Biochemist: Which surface does the binder cover on this target, the catalytic domain of a Cellulomonas marina dual specificity phosphatase?

Target: MDGSLAPPRPSEEQFRSSDDETKGPTMANISRITDFLFTGGDLPVHLGTAAMLADLDDYRGEGITHVVDNRMECSDEGFFAKHAPDLVYVHNGQDDRGQRMPDAWFDRGVGAAMEALARSTEAVVLVHCHMGVDRGPSLAYAILLALGWDTLDAMRALRAARPIAAAHYSADALDWWLRFDGAAAAVRRREHRRLAEWHERHPLDVRHVVRRQRELEAAGLPLGA

Starting binder: MTKKEKLLRFFELALSFLQEIAPQMSPEDYREALIRLVAFFKAFAPNFSEEEAKEIAEGMKKILEKYIGAYPELMKEAEEILDS

Modelled complex:
Amino acid sequence: MDGSLAPPRPSEEQFRSSDDETKGPTMANISRITDFLFTGGDLPVHLGTAAMLADLDDYRGEGITHVVDNRMECSDEGFFAKHAPDLVYVHNGQDDRGQRMPDAWFDRGVGAAMEALARSTEAVVLVHCHMGVDRGPSLAYAILLALGWDTLDAMRALRAARPIAAAHYSADALDWWLRFDGAAAAVRRREHRRLAEWHERHPLDVRHVVRRQRELEAAGLPLGA
Amino acid sequence: MTKKEKLLRFFELALSFLQEIAPQMSPEDYREALIRLVAFFKAFAPNFSEEEAKEIAEGMKKILEKYIGAYPELMKEAEEILDS
């Protein structure tokens, strides 16, 4: 088995310039990676309930059925219970301190994605965090790896979908996956070298990315552009 | 880890998650989700030899017993899918 529980490989469709004319397919701080998988940042609690409800409508418009929230620092459980009980909300909280990510976090996040996909061919999973830069994208990377994607193809698809996705914990995700898959030590070293070299060639300054997102948000402009 | 063992581990990860969210589900929704989960993982059996497929079914039954063995009607329904 090639590990494939997988839907088709992601579309390499890029957002077109016609979508750049002040409006993309969604205003929420989320990015579609595949037909069934999104990553991104959180609902805009700082802008109030009306803004949160508008973003929630964007989730529905994209067909999102499951929301996996990787923020340790807060939860939207009450908000979803009140305004979107039809969506499956999962609090998969994890600290974002640059630490090595625990296997249990990847196990639970991948388990949630597998359960969603098994439940319905219409399942669409959003895995998000606060800024949509590190935790959310790193878990999305783990899900793609588990679905049989190549180390670099998964990262390329993630970064193409969301150019600000630094995925700081992607090496932890790869390590989790390769150990889960029983890869030989030489394979593990090779794949980690491939990922590290890719990141060297495609660096992101996370502090700059976070600052720019906050500037765009304050100006009322689309995030993730 | 063999391909068979990997499939069983993924089944258990998904089932463990379903069990965690079960208290938030109606009994009817939980049952449907469980049945779909079993069917989804059973659908990979044709990718394996006949012998491996039997081992997968036995492994899935053991995993199911761990989580739902206290519910004989539900266990029977899941086993019927595995044996179909």
């Amino acid at each position: 088995m090639d590990g494939s529980l997988a839907p088709p490989r992601p579309s390499e469709e890029q957002f077109r310039s016609s979508d750049d004319e002040t409006k993309g397919p969604t205003m929420a701080n989320i990015s579609r990676i595949t037909d069934f998988l999104f990553t991104g940042g959180d609902l805009p609690v700082h802008l109030g309930t009306a803004a949160m409800l508008a973003d929630l409508d964007d989730y529905r418009g994209e067909g999102i059925t499951h929301v996996v929230d990787n923020r340790m620092e807060c939860s939207d459980e009450g908000f979803f219970a009140k305004h979107a009980p039809d969506l499956v909300y999962v609090h998969n909280g994890q600290d974002d301190r640059g630490q090595r990510m625990p296997d249990a976090w990847f196990d639970r996040g991948v388990g949630a994605a597998m359960e969603a996909l098994a439940r319905s061919t219409e399942a669409v999973v959003l895995v998000h965090c606060h800024m949509g830069v590190d935790r959310g994208p790193s878990l999305a990377y783990a899900i793609l790896l588990a679905l049989g994607w190549d180390t670099l193809d998964a990262m390329r698809a993630l970064r193409a979908a969301r150019p600000i996705a630094a995925a700081h914990y992607s090496a932890d995700a790869l390590d989790w996956w390769l150990r889960f898959d029983g890869a030989a030590a030489a394979v593990r070293r090779r794949e980690h070298r491939r990922l590290a070299e890719w990141h060297e060639r495609h660096p992101l300054d996370v502090r700059h990315v976070v600052r720019r997102q906050r500037e765009l948000e304050a100006a009322g402009l689309p995030l993730g552009a | 880890m063999t391909k068979k063992e990997k499939l069983l581990r993924f089944f258990e990860l998904a089932l463990s998650f379903l069990q965690e969210i079960a208290p938030q589900m109606s009994p009817e929704d939980y049952r449907e989700a469980l049945i779909r989960l079993v069917a989804f993982f059973k659908a990979f059996a044709p990718n394996f030899s006949e012998e491996e497929a039997k081992e997968i079914a036995e492994g899935m039954k053991k995993i199911l017993e761990k989580y739902i063995g206290a519910y004989p009607e539900l266990m029977k329904e899941a086993e019927e899918i595995l044996d179909s």

Structural biologist: Mainly a helical face, including target residues D107 to R119, W177 and F180. The binder's first helix lies across it, with the second alongside. All structures and binding outcomes here are computed, not measured.

Biochemist: What does F44H do, in the binder's second helix?

Structural biologist: F44 rests on target L5. Predicted binding is essentially unchanged, so the baseline stays. Histidine touches both S4 and L5, suggesting that a more polar ring is tolerated here.

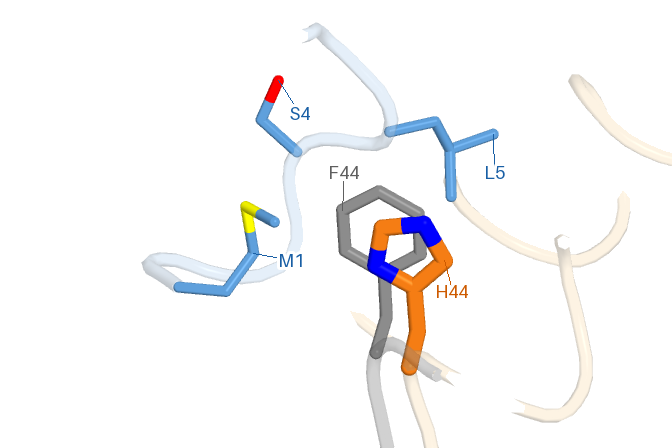
F44H near target S4 and L5, with the old side chain gray, the new one orange and target residues blue. Each close-up shows one of several predicted models, with close polar atoms joined by dashes; the text goes by what most predictions agree on, which may be fewer bonds.

Biochemist: And K3M/A14S, in the first helix?

Structural biologist: K3 grazes target M1 and D2, while A14 sits against M114 and E115. The variant is a far poorer predicted binder, with no reliable placement. A hydroxyl may suit that close contact badly, though K3M could contribute.

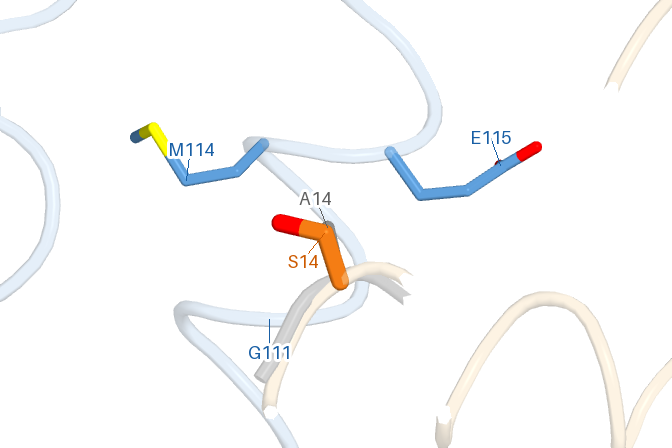
A14S beside target G111, M114 and E115.

Biochemist: What about R9V/R36L?

Structural biologist: R9 forms a salt bridge with target D107 and leans on F180; R36, in the second helix, meets R119. The predicted loss is large, and the docking uncertain. Valine cannot pair with D107, which is one possible cause.

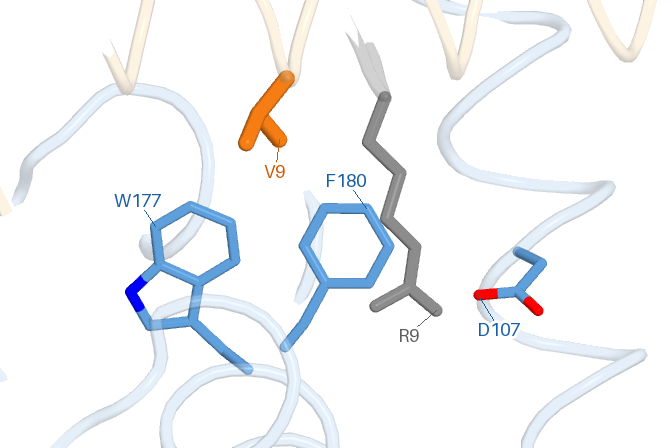
R9V near target D107, W177 and F180.

Biochemist: How does F17T fare?

Structural biologist: F17, in the first helix, lies against target V90, G111, A112 and E115. Predicted binding is improved, making this the baseline. Threonine hydrogen-bonds to the A112 backbone. Binder I21 now reaches V88 and Q24 bonds to the Y89 backbone, while L18 leaves E115. The smaller side chain may let the helix settle toward that target strand.

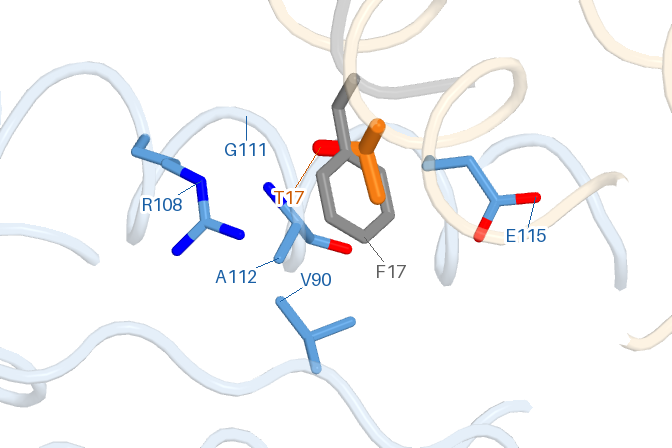
F17T among target V90, G111, A112 and E115.

Biochemist: And K6E/Q24E?

Structural biologist: K6 touches target F180 and pairs with D181; Q24 has that Y89 bond. Predicted binding is sharply reduced, with no dependable complex. Both new carboxylates would lie near target acids, D181 and E77, so repulsion is plausible.

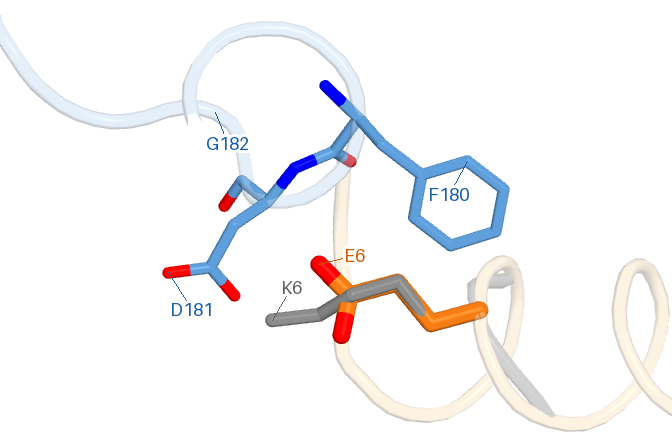
K6E near target F180 and D181, with the variant laid onto the earlier pose.

Biochemist: What happens with F10W/I21T?

Structural biologist: F10 nestles among target V110, M114, A146, W177 and F180, and I21 touches V88. This is a much poorer predicted binder, without a convincing pose. Tryptophan may overfill the hydrophobic pocket, although threonine also offers V88 less nonpolar surface.

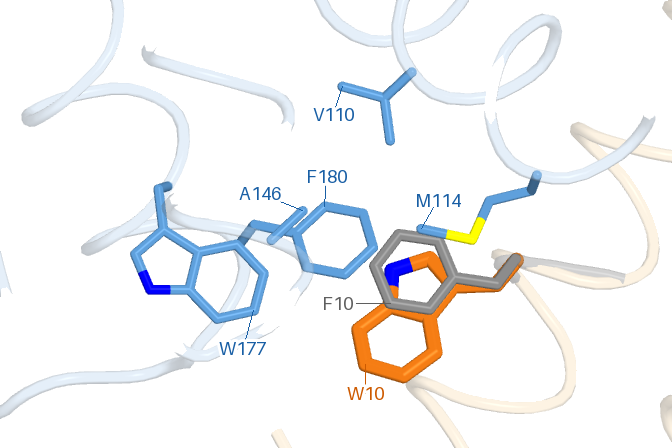
F10W among target M114, W177 and F180, with the variant laid onto the earlier pose.

Biochemist: What about Q24R/Y71N?

Structural biologist: Q24 bonds to the target's Y89 backbone, whereas Y71, in a binder loop, has no lasting contact. The pair gives a predicted gain and is carried forward. R24 keeps the bond and adds a salt bridge to E77. N71 stays off the target, so the bridge is the likelier explanation, though it is not isolated.

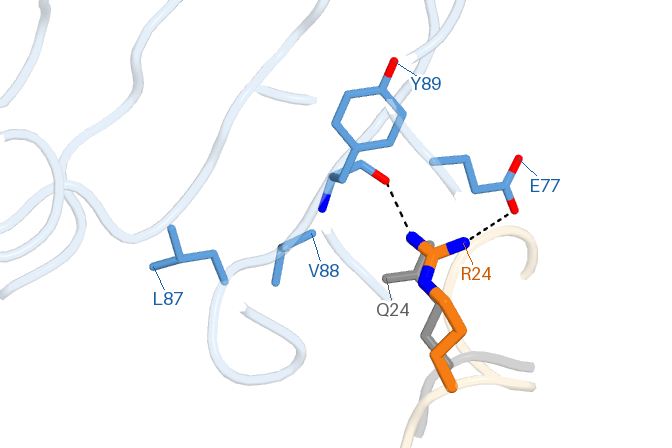
Q24R beside target E77 and Y89.

Biochemist: And R24Q/F44Y?

Structural biologist: R24 holds target E77 and Y89, while F44 has no persistent contact in this baseline. Predicted binding is greatly reduced. Glutamine retains the Y89 bond but loses the bridge, and Y44 adds no steady contact. That fits a useful charge at 24, without excluding a cost from tyrosine.

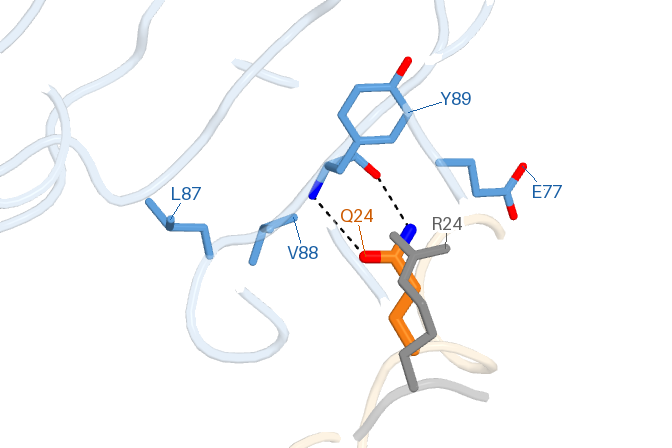
R24Q beside target E77 and Y89.

Biochemist: How about F10Y/R36E?

Structural biologist: F10 fills its pocket, and R36 here hydrogen-bonds to the target's R119 backbone. A large predicted loss follows, with the binder's position unresolved. Burying a hydroxyl may be costly, and glutamate cannot donate arginine's hydrogen bond.

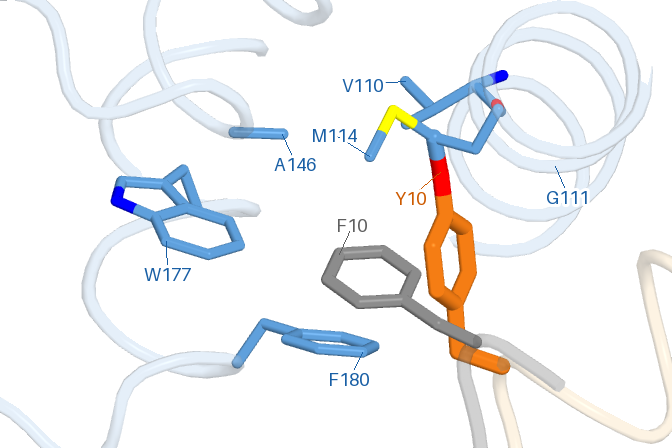
F10Y among target V110, M114, W177 and F180.

Biochemist: What does L18N do?

Structural biologist: L18, in the first helix, touches target E115 again in this baseline. Predicted binding is about the same, and leucine stays. Asparagine also meets E115, so this contact apparently needs no hydrophobic side chain.

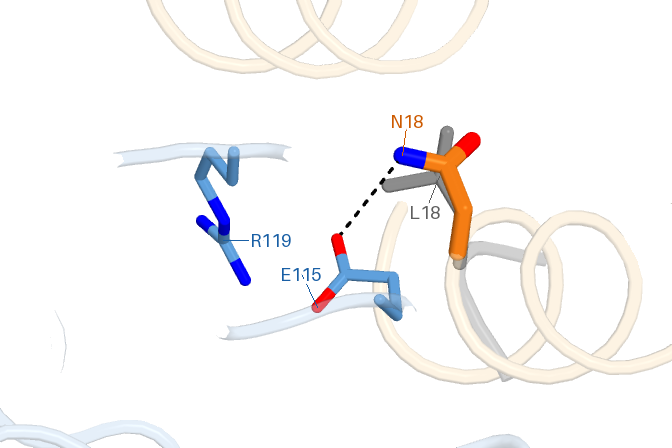
L18N near target E115 and R119.

Biochemist: And E20D/F40Y?

Structural biologist: E20, in the first helix, pairs with target R108; F40, in the second, rests on A118. The variant is a better predicted binder and becomes the baseline. D20 has no regular partner, while Y40 covers both L117 and A118. Binder R24 now also packs against E77, and I21 leaves V88. The added packing may outweigh the lost bridge, but neither replacement can be credited alone.

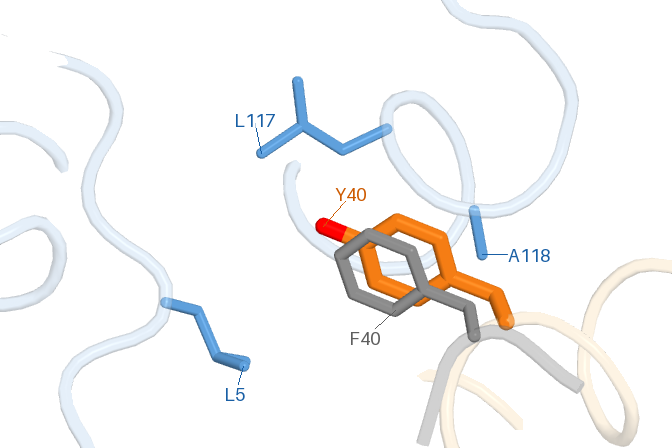
F40Y beside target L117 and A118.

Biochemist: What about R9Y/F44W?

Structural biologist: R9 engages target D107 and F180, and F44 is back against L5. Predicted binding is much reduced. The binder docks differently, with Y9 against L216 and L223 and bonded to E217, and W44 against M27 and D58. Losing the D107 bridge or adding bulk could disfavor the original arrangement.

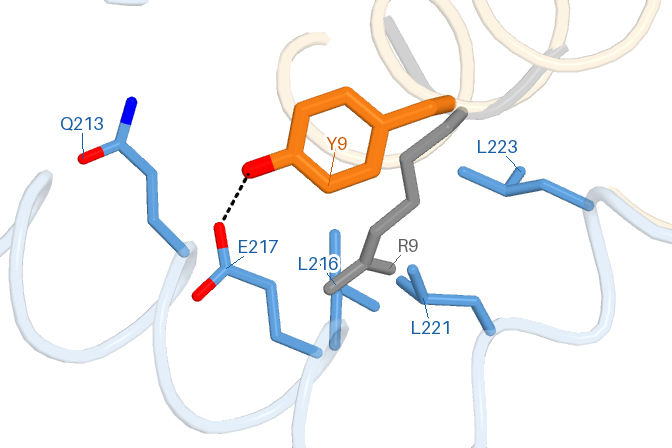
R9Y near target L216, E217 and L223, with the old binder laid onto the new pose.

Biochemist: And K3R/K6R?

Structural biologist: K3 brushes target D2, and K6 contacts F180 and D181. The outcome is a large predicted loss. In a changed pose, R3 meets P25 and T26, while R6 bonds to the M27 backbone and pairs with D55. Both charges are preserved, and the contacts do not explain the shift.

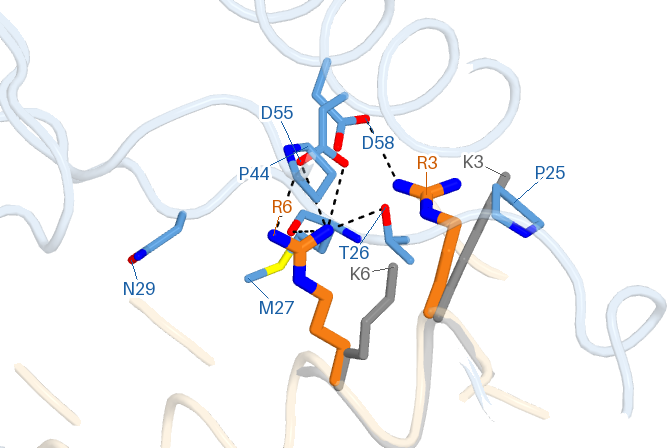
K3R/K6R near target P25, T26, M27 and D55, with the old binder laid onto the new pose.

Biochemist: How does F10D/L13S fare?

Structural biologist: F10 occupies its pocket, now also touching target L5, and L13 lies against D107. It is a far poorer predicted binder. The pose changes, and neither new residue holds a contact. Stripping two nonpolar side chains from the helix face probably removes much of its grip.

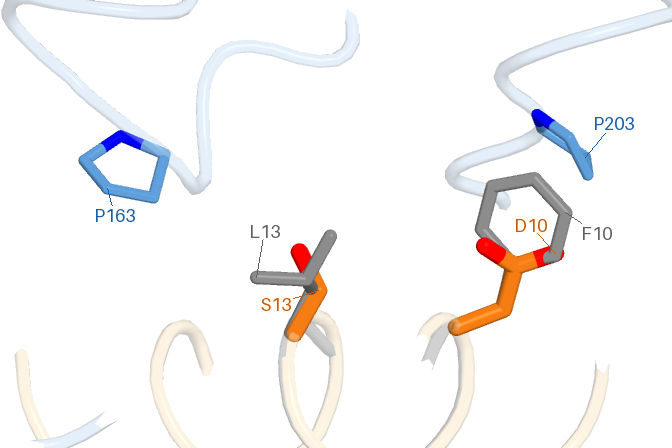
F10D/L13S with target P163 and P203, the old binder laid onto the new pose.

Biochemist: And R9V/R24D?

Structural biologist: These arginines pair with target D107 and E77, and also contact F180 and Y89, respectively. Predicted binding is heavily reduced, with no trustworthy placement. Neither bridge is possible now, and aspartate may repel E77.

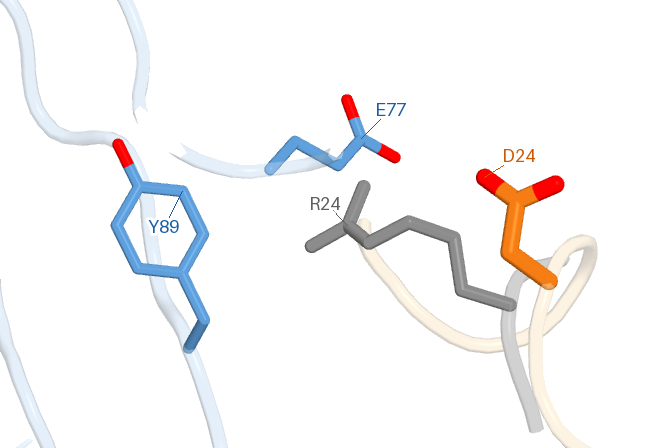
R24D near target E77 and Y89, with the variant laid onto the earlier pose.

Biochemist: What about F10P/A33M?

Structural biologist: F10 sits in the pocket, while A33, in the second helix, only skims target E115 and R119. The predicted loss is severe, and no clear docking emerges. Proline would leave the pocket underfilled and may distort the helix; methionine's share is unknown.

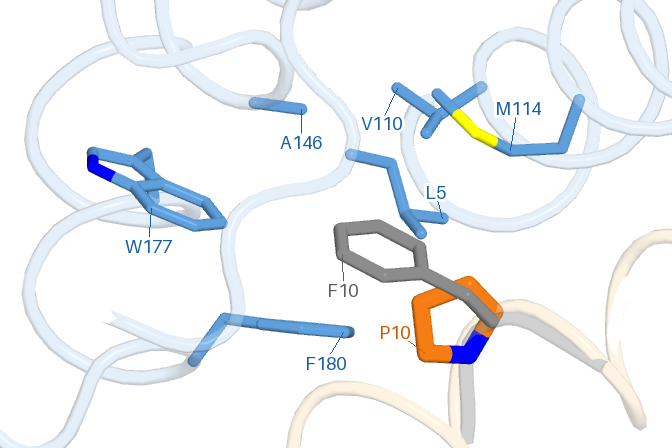
F10P among target M114, W177 and F180, with the variant laid onto the earlier pose.

Biochemist: And K6M/A33Q?

Structural biologist: K6 contacts target F180 and D181, and A33 lies just beside E115 and R119. This is a much poorer predicted binder, again without a reliable pose. Methionine forfeits the salt bridge, but both variants that enlarge A33 fare badly, so crowding is also possible.

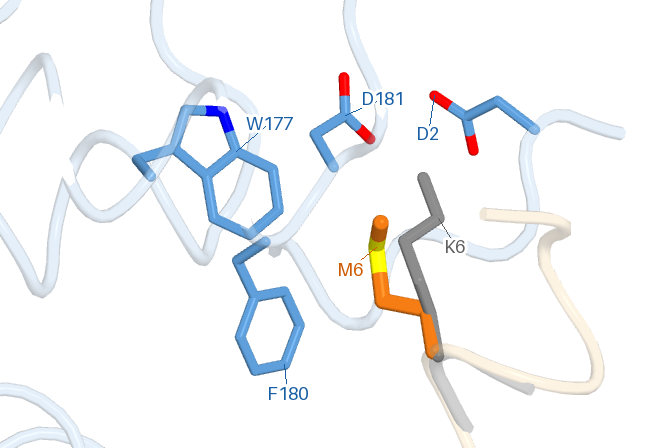
K6M near target F180 and D181, with the variant laid onto the earlier pose.

Biochemist: Which design is best overall?

Structural biologist: The one carrying F17T/E20D/Q24R/F40Y/Y71N. It is a far better predicted binder than the start, with a confidently modelled interface.

Final binder: MTKKEKLLRFFELALSTLQDIAPRMSPEDYREALIRLVAYFKAFAPNFSEEEAKEIAEGMKKILEKYIGANPELMKEAEEILDS

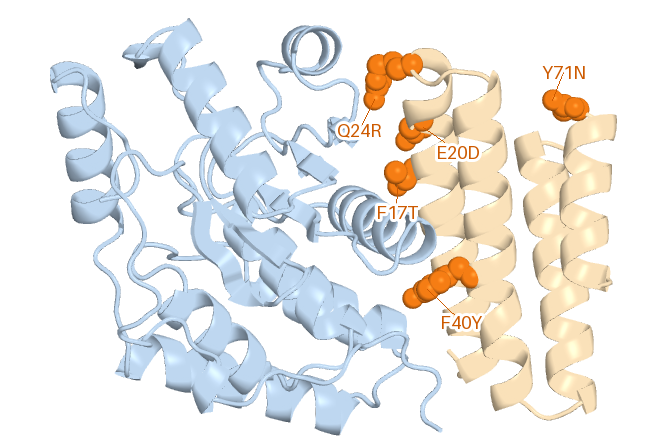
The final complex, with the target pale blue, the binder pale orange and side chains that differ from the start as orange spheres.

Biochemist: So what does this target want from a binder?

Structural biologist: The predictions favor a first helix with phenylalanine at 10, filling the pocket around target M114, W177 and F180, backed by L13 and a small A14. At 17 they prefer threonine, bonded to the A112 backbone, over phenylalanine. Binder K6, R9 and R24 supply positive charges for target D181, D107 and E77. From the second helix, R36 meets R119 and Y40 covers L117 and A118. Binder positions 18 and 44 tolerate asparagine and histidine, respectively, and the bridge to target R108 appears dispensable.

The predictions argue against replacing F10, removing or reversing those three charges, or enlarging A33, and even arginine at 6 is suspect. Those cautions all come from paired replacements, so each position's share remains an inference.